Scientist: A methionine sits in a loop at this site on methionine–tRNA ligase, touched by several residues of a 90-residue minibinder.

The target sequence is: MEEAPVEEKKEEIPTEATYSDFAKLELKVGLVKSAEILEKSEKLLRLTVDFGTEERQVLSGIRKFYSPEDVVGKKFVFVTNLQRRKIMGLESQAMIMAAEDENGIVLLQPEKDITPGSKVC

The starting binder is: GLSEEDYKKFEKLVEEAKKDDITLDIGNGIRVSAQDVFEYVREKLKNEEIDIEDMRDNLEYLEELYNQLSDIQKRIVDHMRIIVERKLSQ

Predicted structure:
């Protein structure tokens, strides 16, 4: 019985992605309809996010930098097809995208008004 | 069941790990720290609200981060692994 070797080194190409790699991600604009601080973890915000055809519950540990009033009514960029998992008995249905530097994080927004659920890229 | 000694050792390690938390802050898609998960598990153990599936979910997350954890944090994860293994052997 022949065992397959460890995965090909091609999967470890260190510096470049193909467009096909990027296209595996579903990125969408979402409108935050409501936000609340979770009682179980004061570091987490629970967002209700409108993606046009559906709403999702999104959990994110951005409370150090953002309050509920900072995000409600605003549009941000989300990844909507990450494998879901539970952590601390909680599950998030998308990931809000942010940029980070030495001063903290900044959420990413469309530069102009656009329909919730619009595809990013 | 876990022994009272196991719970006390776990609680002590979680408290000692607080000083390390500001160096590891990535919650895979949720943006929580390893310390947040440790304290969550400590509360569940203290209140005897142990759910093996919940423990496995949190352990999987922490194992993905294992090489980035401090020595104290690694000891906590090692303890969690033993707890899960004991529960599965019943």
């Amino acid at each position: 019985m022949e065992e397959a070797p460890v995965e090909e080194k091609k999967e470890e190409i260190p510096t470049e992605a193909t467009y096909s790699d990027f296209a595996k991600l579903e990125l969408k604009v979402g409108l935050v309809k409501s936000a609340e601080i979770l009682e179980k973890s004061e570091k987490l915000l629970r967002l209700t996010v409108d993606f046009g055809t559906e709403e999702r519950q999104v959990l994110s540990g951005i409370r150090k930098f953002y309050s509920p009033e900072d995000v409600v009514g605003k549009k941000f960029v989300f990844v909507t097809n990450l494998q879901r998992r539970k952590i601390m008995g909680l599950e998030s249905q998308a990931m809000i995208m942010a940029a980070e530097d030495e001063n903290g994080i900044v959420l990413l927004q469309p530069e102009k008004d656009i329909t919730p659920g619009s595809k990013v890229c | 069941g876990l022994s009272e000694e196991d719970y006390k050792k776990f609680e002590k390690l979680v408290e000692e790990a607080k000083k390390d938390d500001i160096t590891l802050d990535i919650g895979n898609g949720i943006r929580v720290s390893a310390q947040d998960v440790f304290e969550y598990v400590r509360e569940k153990l203290k209140n005897e609200e142990i759910d093996i599936e919940d423990m496995r979910d949190n352990l999987e997350y922490l194992e993905e981060l294992y090489n980035q954890l401090s020595d104290i944090q690694k000891r906590i994860v090692d303890h969690m692994r033993i707890i899960v293994e004991r529960k599965l052997s019943q």

What kind of evidence do we have?

Colleague: Every structure and every effect on binding is a computer prediction, with nothing measured.

Scientist: Binder Y40 rests against that methionine, target M88. What does Y to I at position 40 do?

Colleague: The mutant greatly underperforms the starting design in silico, and no reliable pose emerges. Isoleucine probably lacks the ring's reach and breadth.

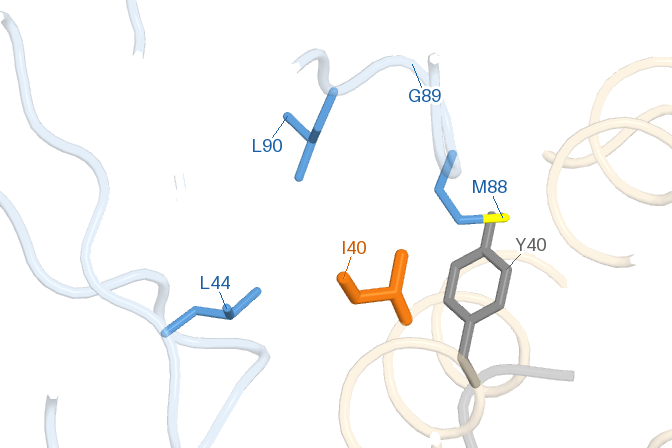
Y to I at position 40, with the old side chain gray, the new one orange, and target L44, M88, G89 and L90 blue. Throughout, dashed lines are the polar contacts of just the one model drawn; a bond that most other predictions lack is treated as absent in the text.

Scientist: Take K to E at position 8, I to G at 30 and V to I at 37. Binder K8 has no lasting contact, V37 touches target M88, and I30 nestles among target L44, L59, I87 and S92.

Colleague: Together they underperform in silico. Binder I37 adds target I87, but G30 only grazes the surface. Lost hydrophobic packing is a plausible cause, though not isolated.

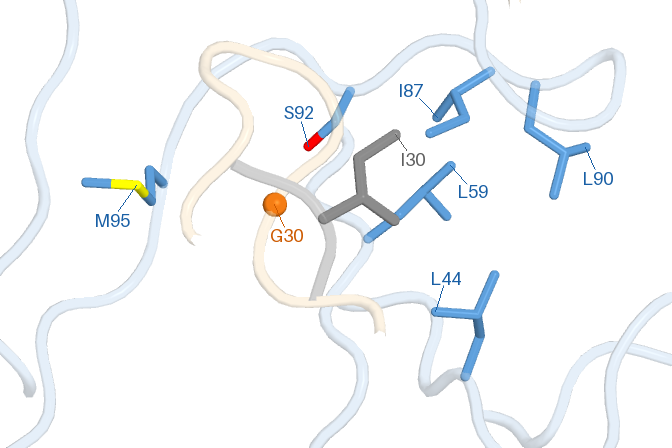
I to G at position 30, near target L44, L59, I87 and S92.

Scientist: And G to A at position 29, D to R at 36 and N to S at 58? The originals respectively skim target M95, pair with target K43 and hydrogen-bond to target M88's backbone.

Colleague: That mutant underperforms badly in silico, with no dependable pose. Arginine might repel target K43, but any of these swaps could contribute.

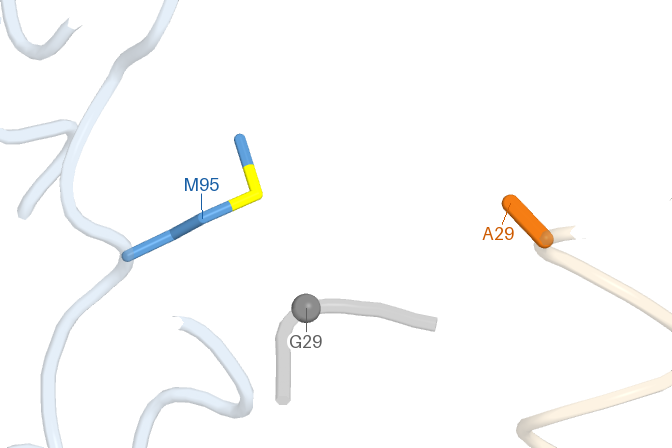
G to A at position 29, overlaid on the earlier pose beside target M95.

Scientist: Binder D57 leans on target K86. What about D to N at position 57?

Colleague: It ties in silico, so the start remains the incumbent. N57 brushes target K86, and the pose shifts, with gains and losses elsewhere that may cancel.

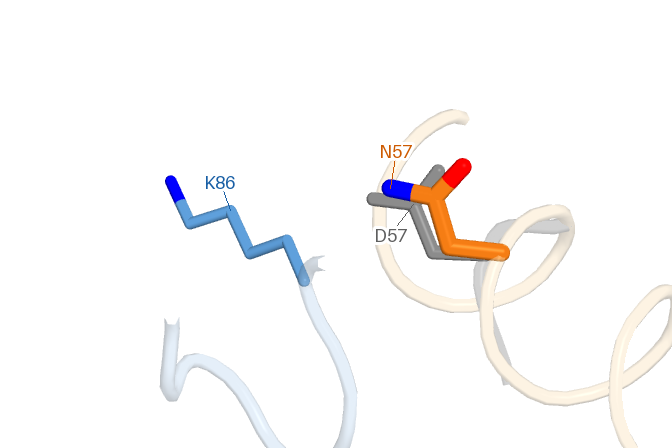
D to N at position 57 beside target K86, with the old binder overlaid on the new pose.

Scientist: What about Y to W at position 40, replacing the ring against target M88?

Colleague: This greatly outperforms in silico and becomes the incumbent. W40 keeps that contact and hydrogen-bonds to target M88's backbone. The pose shifts, bringing binder I26 to target R85 and I87, and binder N28 to target L82. The larger ring probably fits this loop better.

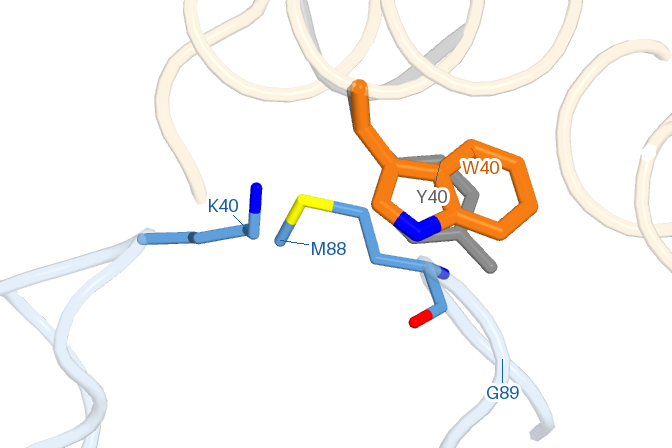
Y to W at position 40 near target K40, M88 and G89, with the old binder overlaid on the new pose.

Scientist: Consider R to T at position 31, W to L at 40 and Y to G at 61. Binder R31 scarcely reaches the target, W40 holds target M88, and Y61 lies along target R85, K86 and I87.

Colleague: In silico, it underperforms by a wide margin. In a shifted pose, T31 has no stable partner, L40 touches target M88 without the hydrogen bond, and G61 makes little contact. Removing both rings may be the cost.

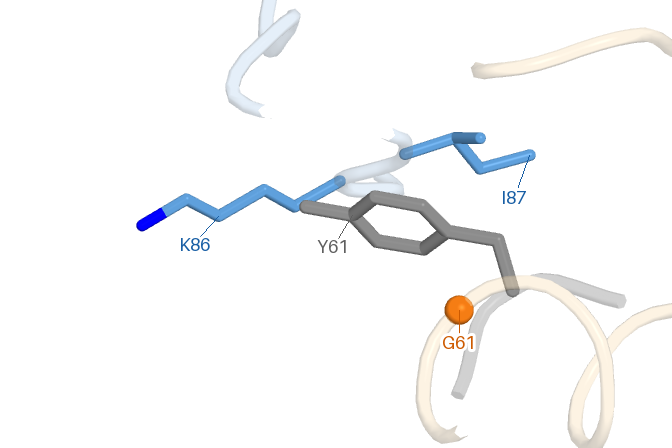
Y to G at position 61 near target K86 and I87, with the old binder overlaid on the new pose.

Scientist: How about I to M at position 26, N to L at 28 and E to D at 43? Binder I26 contacts target R85 and I87, N28 hydrogen-bonds to target Q83's backbone, and E43 grazes target K40.

Colleague: The combination heavily underperforms in silico. M26 keeps its contacts and D43 forms a salt bridge with target K40, but L28 loses the bond to target Q83, which may matter more.

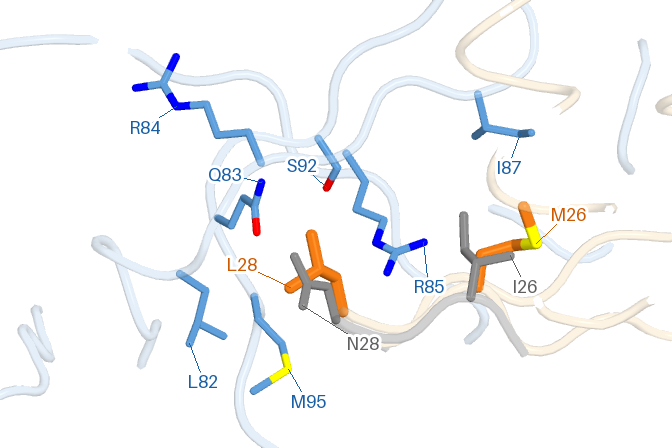
N to L at position 28 and I to M at 26, near target L82, Q83, R85 and I87.

Scientist: Binder R31 only brushes target K43, L44 and G61. What follows from R to V at position 31?

Colleague: It matches the incumbent in silico and is not kept. Valine settles against target K43 and G61, while binder D36 loses a hydrogen bond to target S41, perhaps an even trade.

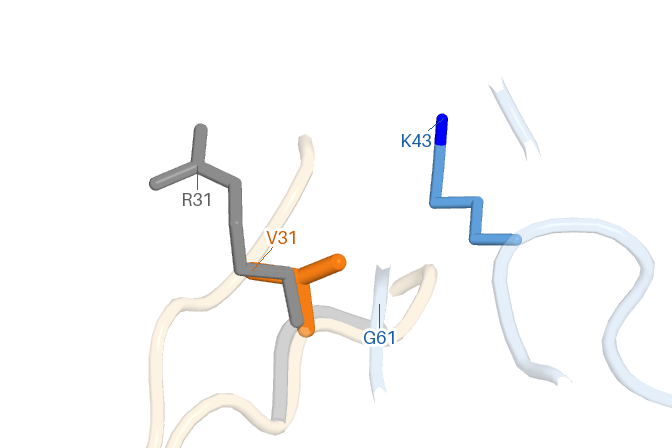
R to V at position 31, beside target K43 and G61.

Scientist: And I to A at position 76, in the binder's fourth helix, with no persistent target contact?

Colleague: The two are about level in silico. Alanine also stays off the interface, which probably explains it.

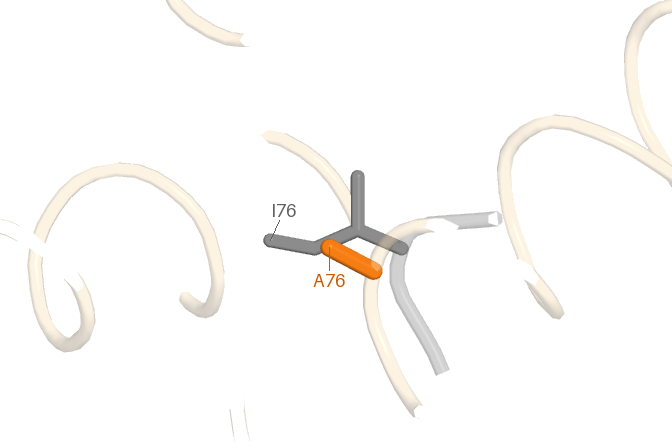
I to A at position 76, with no target residue near enough to draw.

Scientist: Binder Y61 spans target R85 to I87 and hydrogen-bonds to target K86's backbone. What does Y to D at position 61 do?

Colleague: It underperforms in silico. Aspartate forms a salt bridge with target R85, apparently too little to replace the packing and backbone bond.

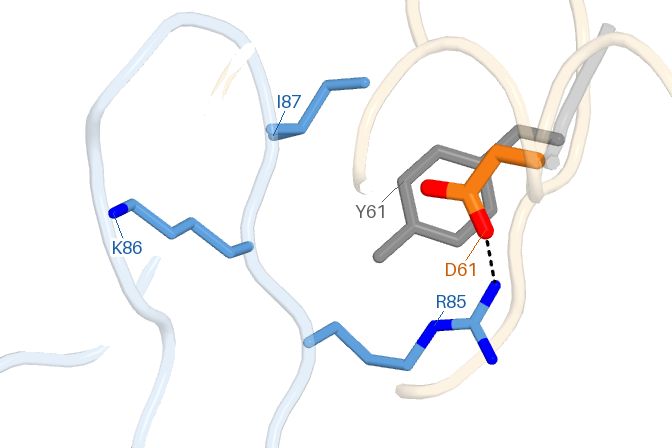
Y to D at position 61, beside target R85, K86 and I87.

Scientist: What about W to L at position 40 alone, where tryptophan covers and hydrogen-bonds to target M88?

Colleague: The mutant severely underperforms in silico and has no trustworthy pose. As with isoleucine, a smaller aliphatic side chain seems a poor substitute for a ring.

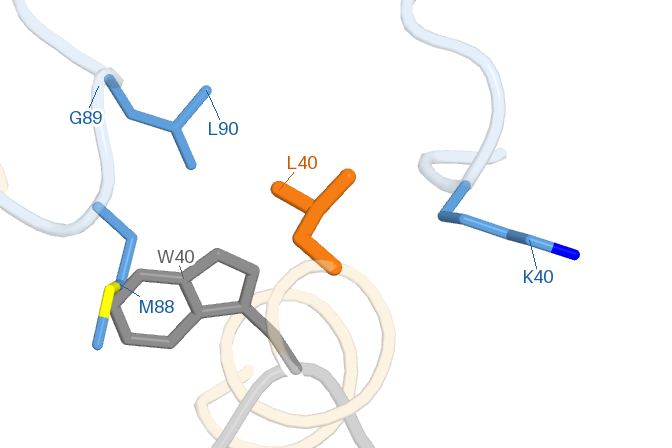
W to L at position 40, near target K40, M88, G89 and L90.

Scientist: Take G to Y at position 29, V to L at 32 and E to R at 43. Binder G29 shares a backbone hydrogen bond with target G61, V32 touches target L44, I87 and M88, and E43 skims target K40.

Colleague: These greatly underperform in silico. L32 and R43 keep similar contacts, while Y29 meets target L82, R85 and S92. The pose shifts and binder N28 loses target L82 and Q83, perhaps displaced by the tyrosine.

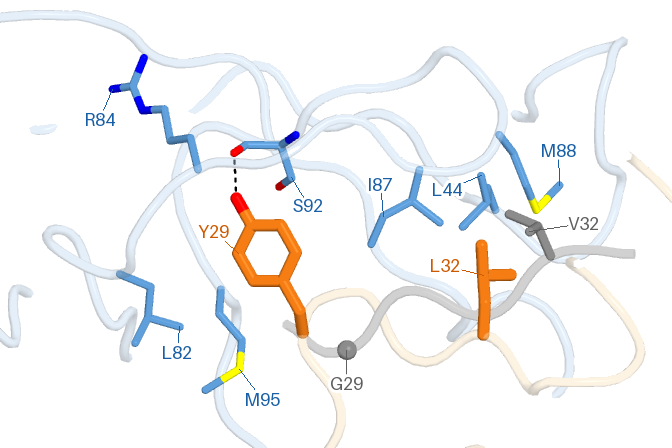
G to Y at position 29 and V to L at 32, near target L44, L82, I87, M88 and S92.

Scientist: Binder N28 touches target L82 and R85 and bonds to target Q83's backbone. How does N to V at position 28 fare?

Colleague: It underperforms sharply in silico. Valine keeps the packing, but its side chain cannot hydrogen-bond, suggesting that the polar link matters in this binder loop.

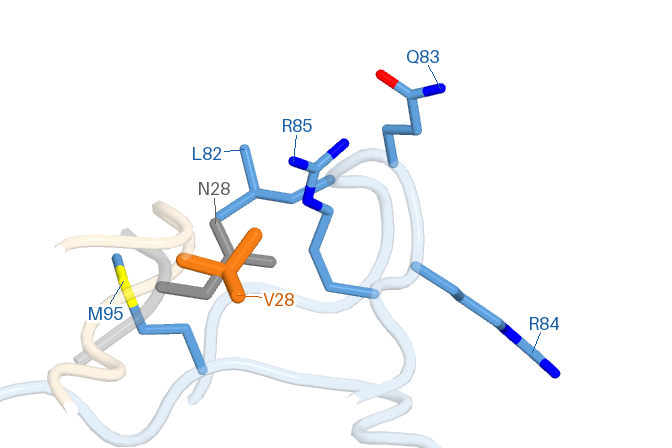
N to V at position 28, near target L82, Q83 and R85.

Scientist: And R to K at position 31, D to S at 57 and Y to F at 61? Binder R31 makes glancing contacts, D57 touches target K86, and Y61 bonds to that lysine's backbone.

Colleague: In silico, the trio underperforms. K31 and S57 make little or no contact. F61 still meets target R85 and I87, but lacks the hydroxyl and the bond. A looser hold on target K86 may be responsible.

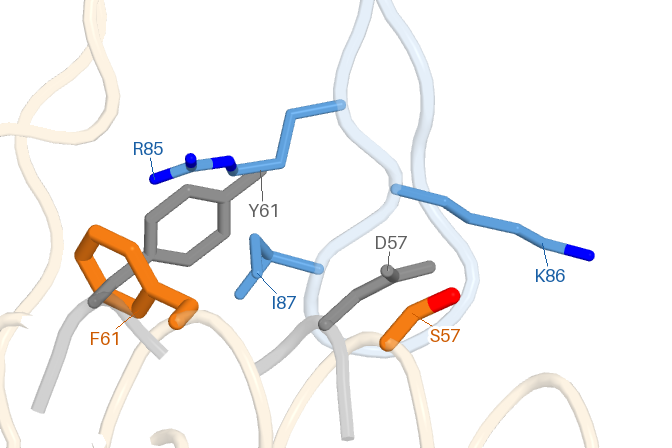
Y to F at position 61 and D to S at 57, beside target R85, K86 and I87.

Scientist: Consider T to Y at position 23, N to E at 58 and Y to K at 61. The originals hydrogen-bond to target K43 and the backbones of target M88 and K86, respectively.

Colleague: This mutant underperforms in silico. Those bonds all survive, and although binder I30 loses target R85, the contacts offer no clear explanation.

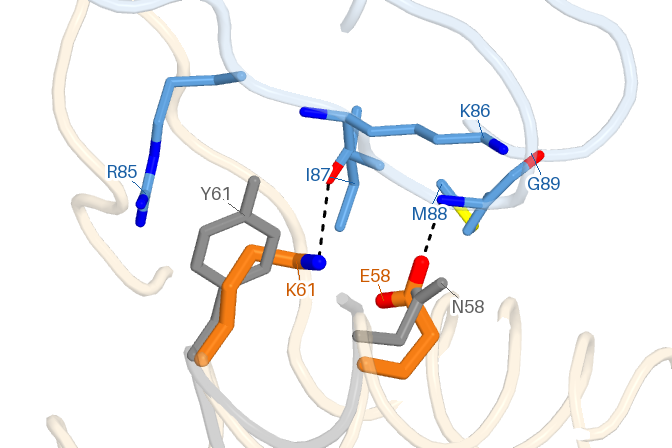
Y to K at position 61 and N to E at 58, along target R85 to G89.

Scientist: What about R to K at position 31 alone, where arginine grazes target K43, L44 and G61?

Colleague: It draws with the incumbent in silico. Lysine keeps the charge and the same faint contacts, so presumably little changes.

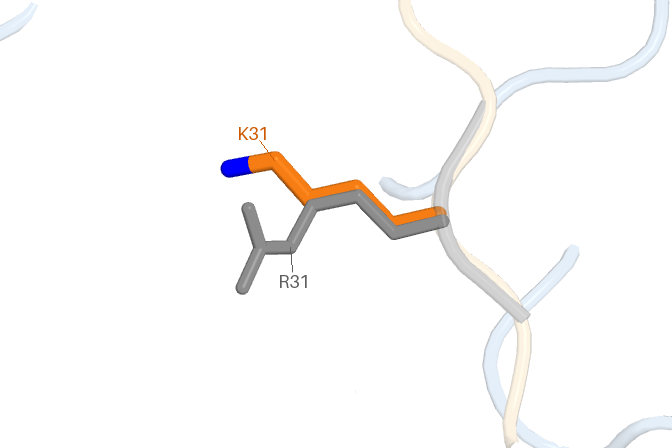
R to K at position 31, with no target residue near enough to draw.

Scientist: And R to V at position 31, N to D at 58 and Y to N at 61? Binder R31 skims the surface, while N58 and Y61 bond to the backbones of target M88 and K86.

Colleague: The combination outperforms in silico and becomes the incumbent. V31 touches target G61, and D58 keeps its bond. N61 hydrogen-bonds to target R85 and K86's backbone while touching target I87. Binder W40 loses its hydrogen bond but gains target G89. The valine alone changes little, so the helix swaps probably contribute, though neither is isolated.

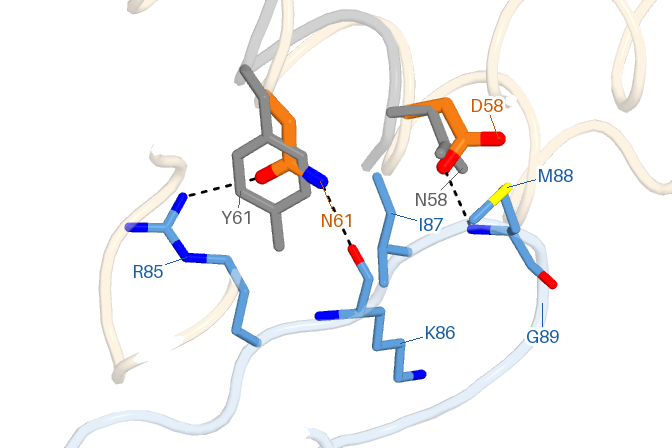
Y to N at position 61 and N to D at 58, along target R85 to G89.

Scientist: Which design is best overall?

Colleague: That one, carrying V31, W40, D58 and N61. It greatly outperforms the start in silico, with a confidently predicted interface.

Its sequence is: GLSEEDYKKFEKLVEEAKKDDITLDIGNGIVVSAQDVFEWVREKLKNEEIDIEDMRDDLENLEELYNQLSDIQKRIVDHMRIIVERKLSQ

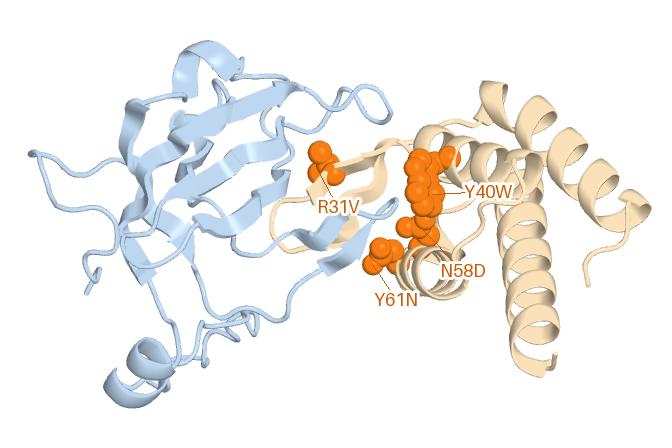
The final complex, with the target pale blue, the binder pale orange, and side chains that differ from the start as orange spheres.

Scientist: So what does this target want from a binder?

Colleague: The predictions favor a large aromatic at binder position 40, preferably tryptophan, against target M88, and asparagine at 28 to reach target Q83's backbone. Position 61 seems best served by a neutral polar side chain that bonds to target K86's backbone and touches target I87. Less certainly, since the evidence comes from combined swaps, they favor glycine at 29, a hydrophobic residue at 30 against target L44 and L59, and aspartate or asparagine at 58. Positions 31 and 76 tolerate the single swaps tried. The predictions argue against branched aliphatic residues at 28 or 40, and against trading position 61's contacts for a salt bridge alone.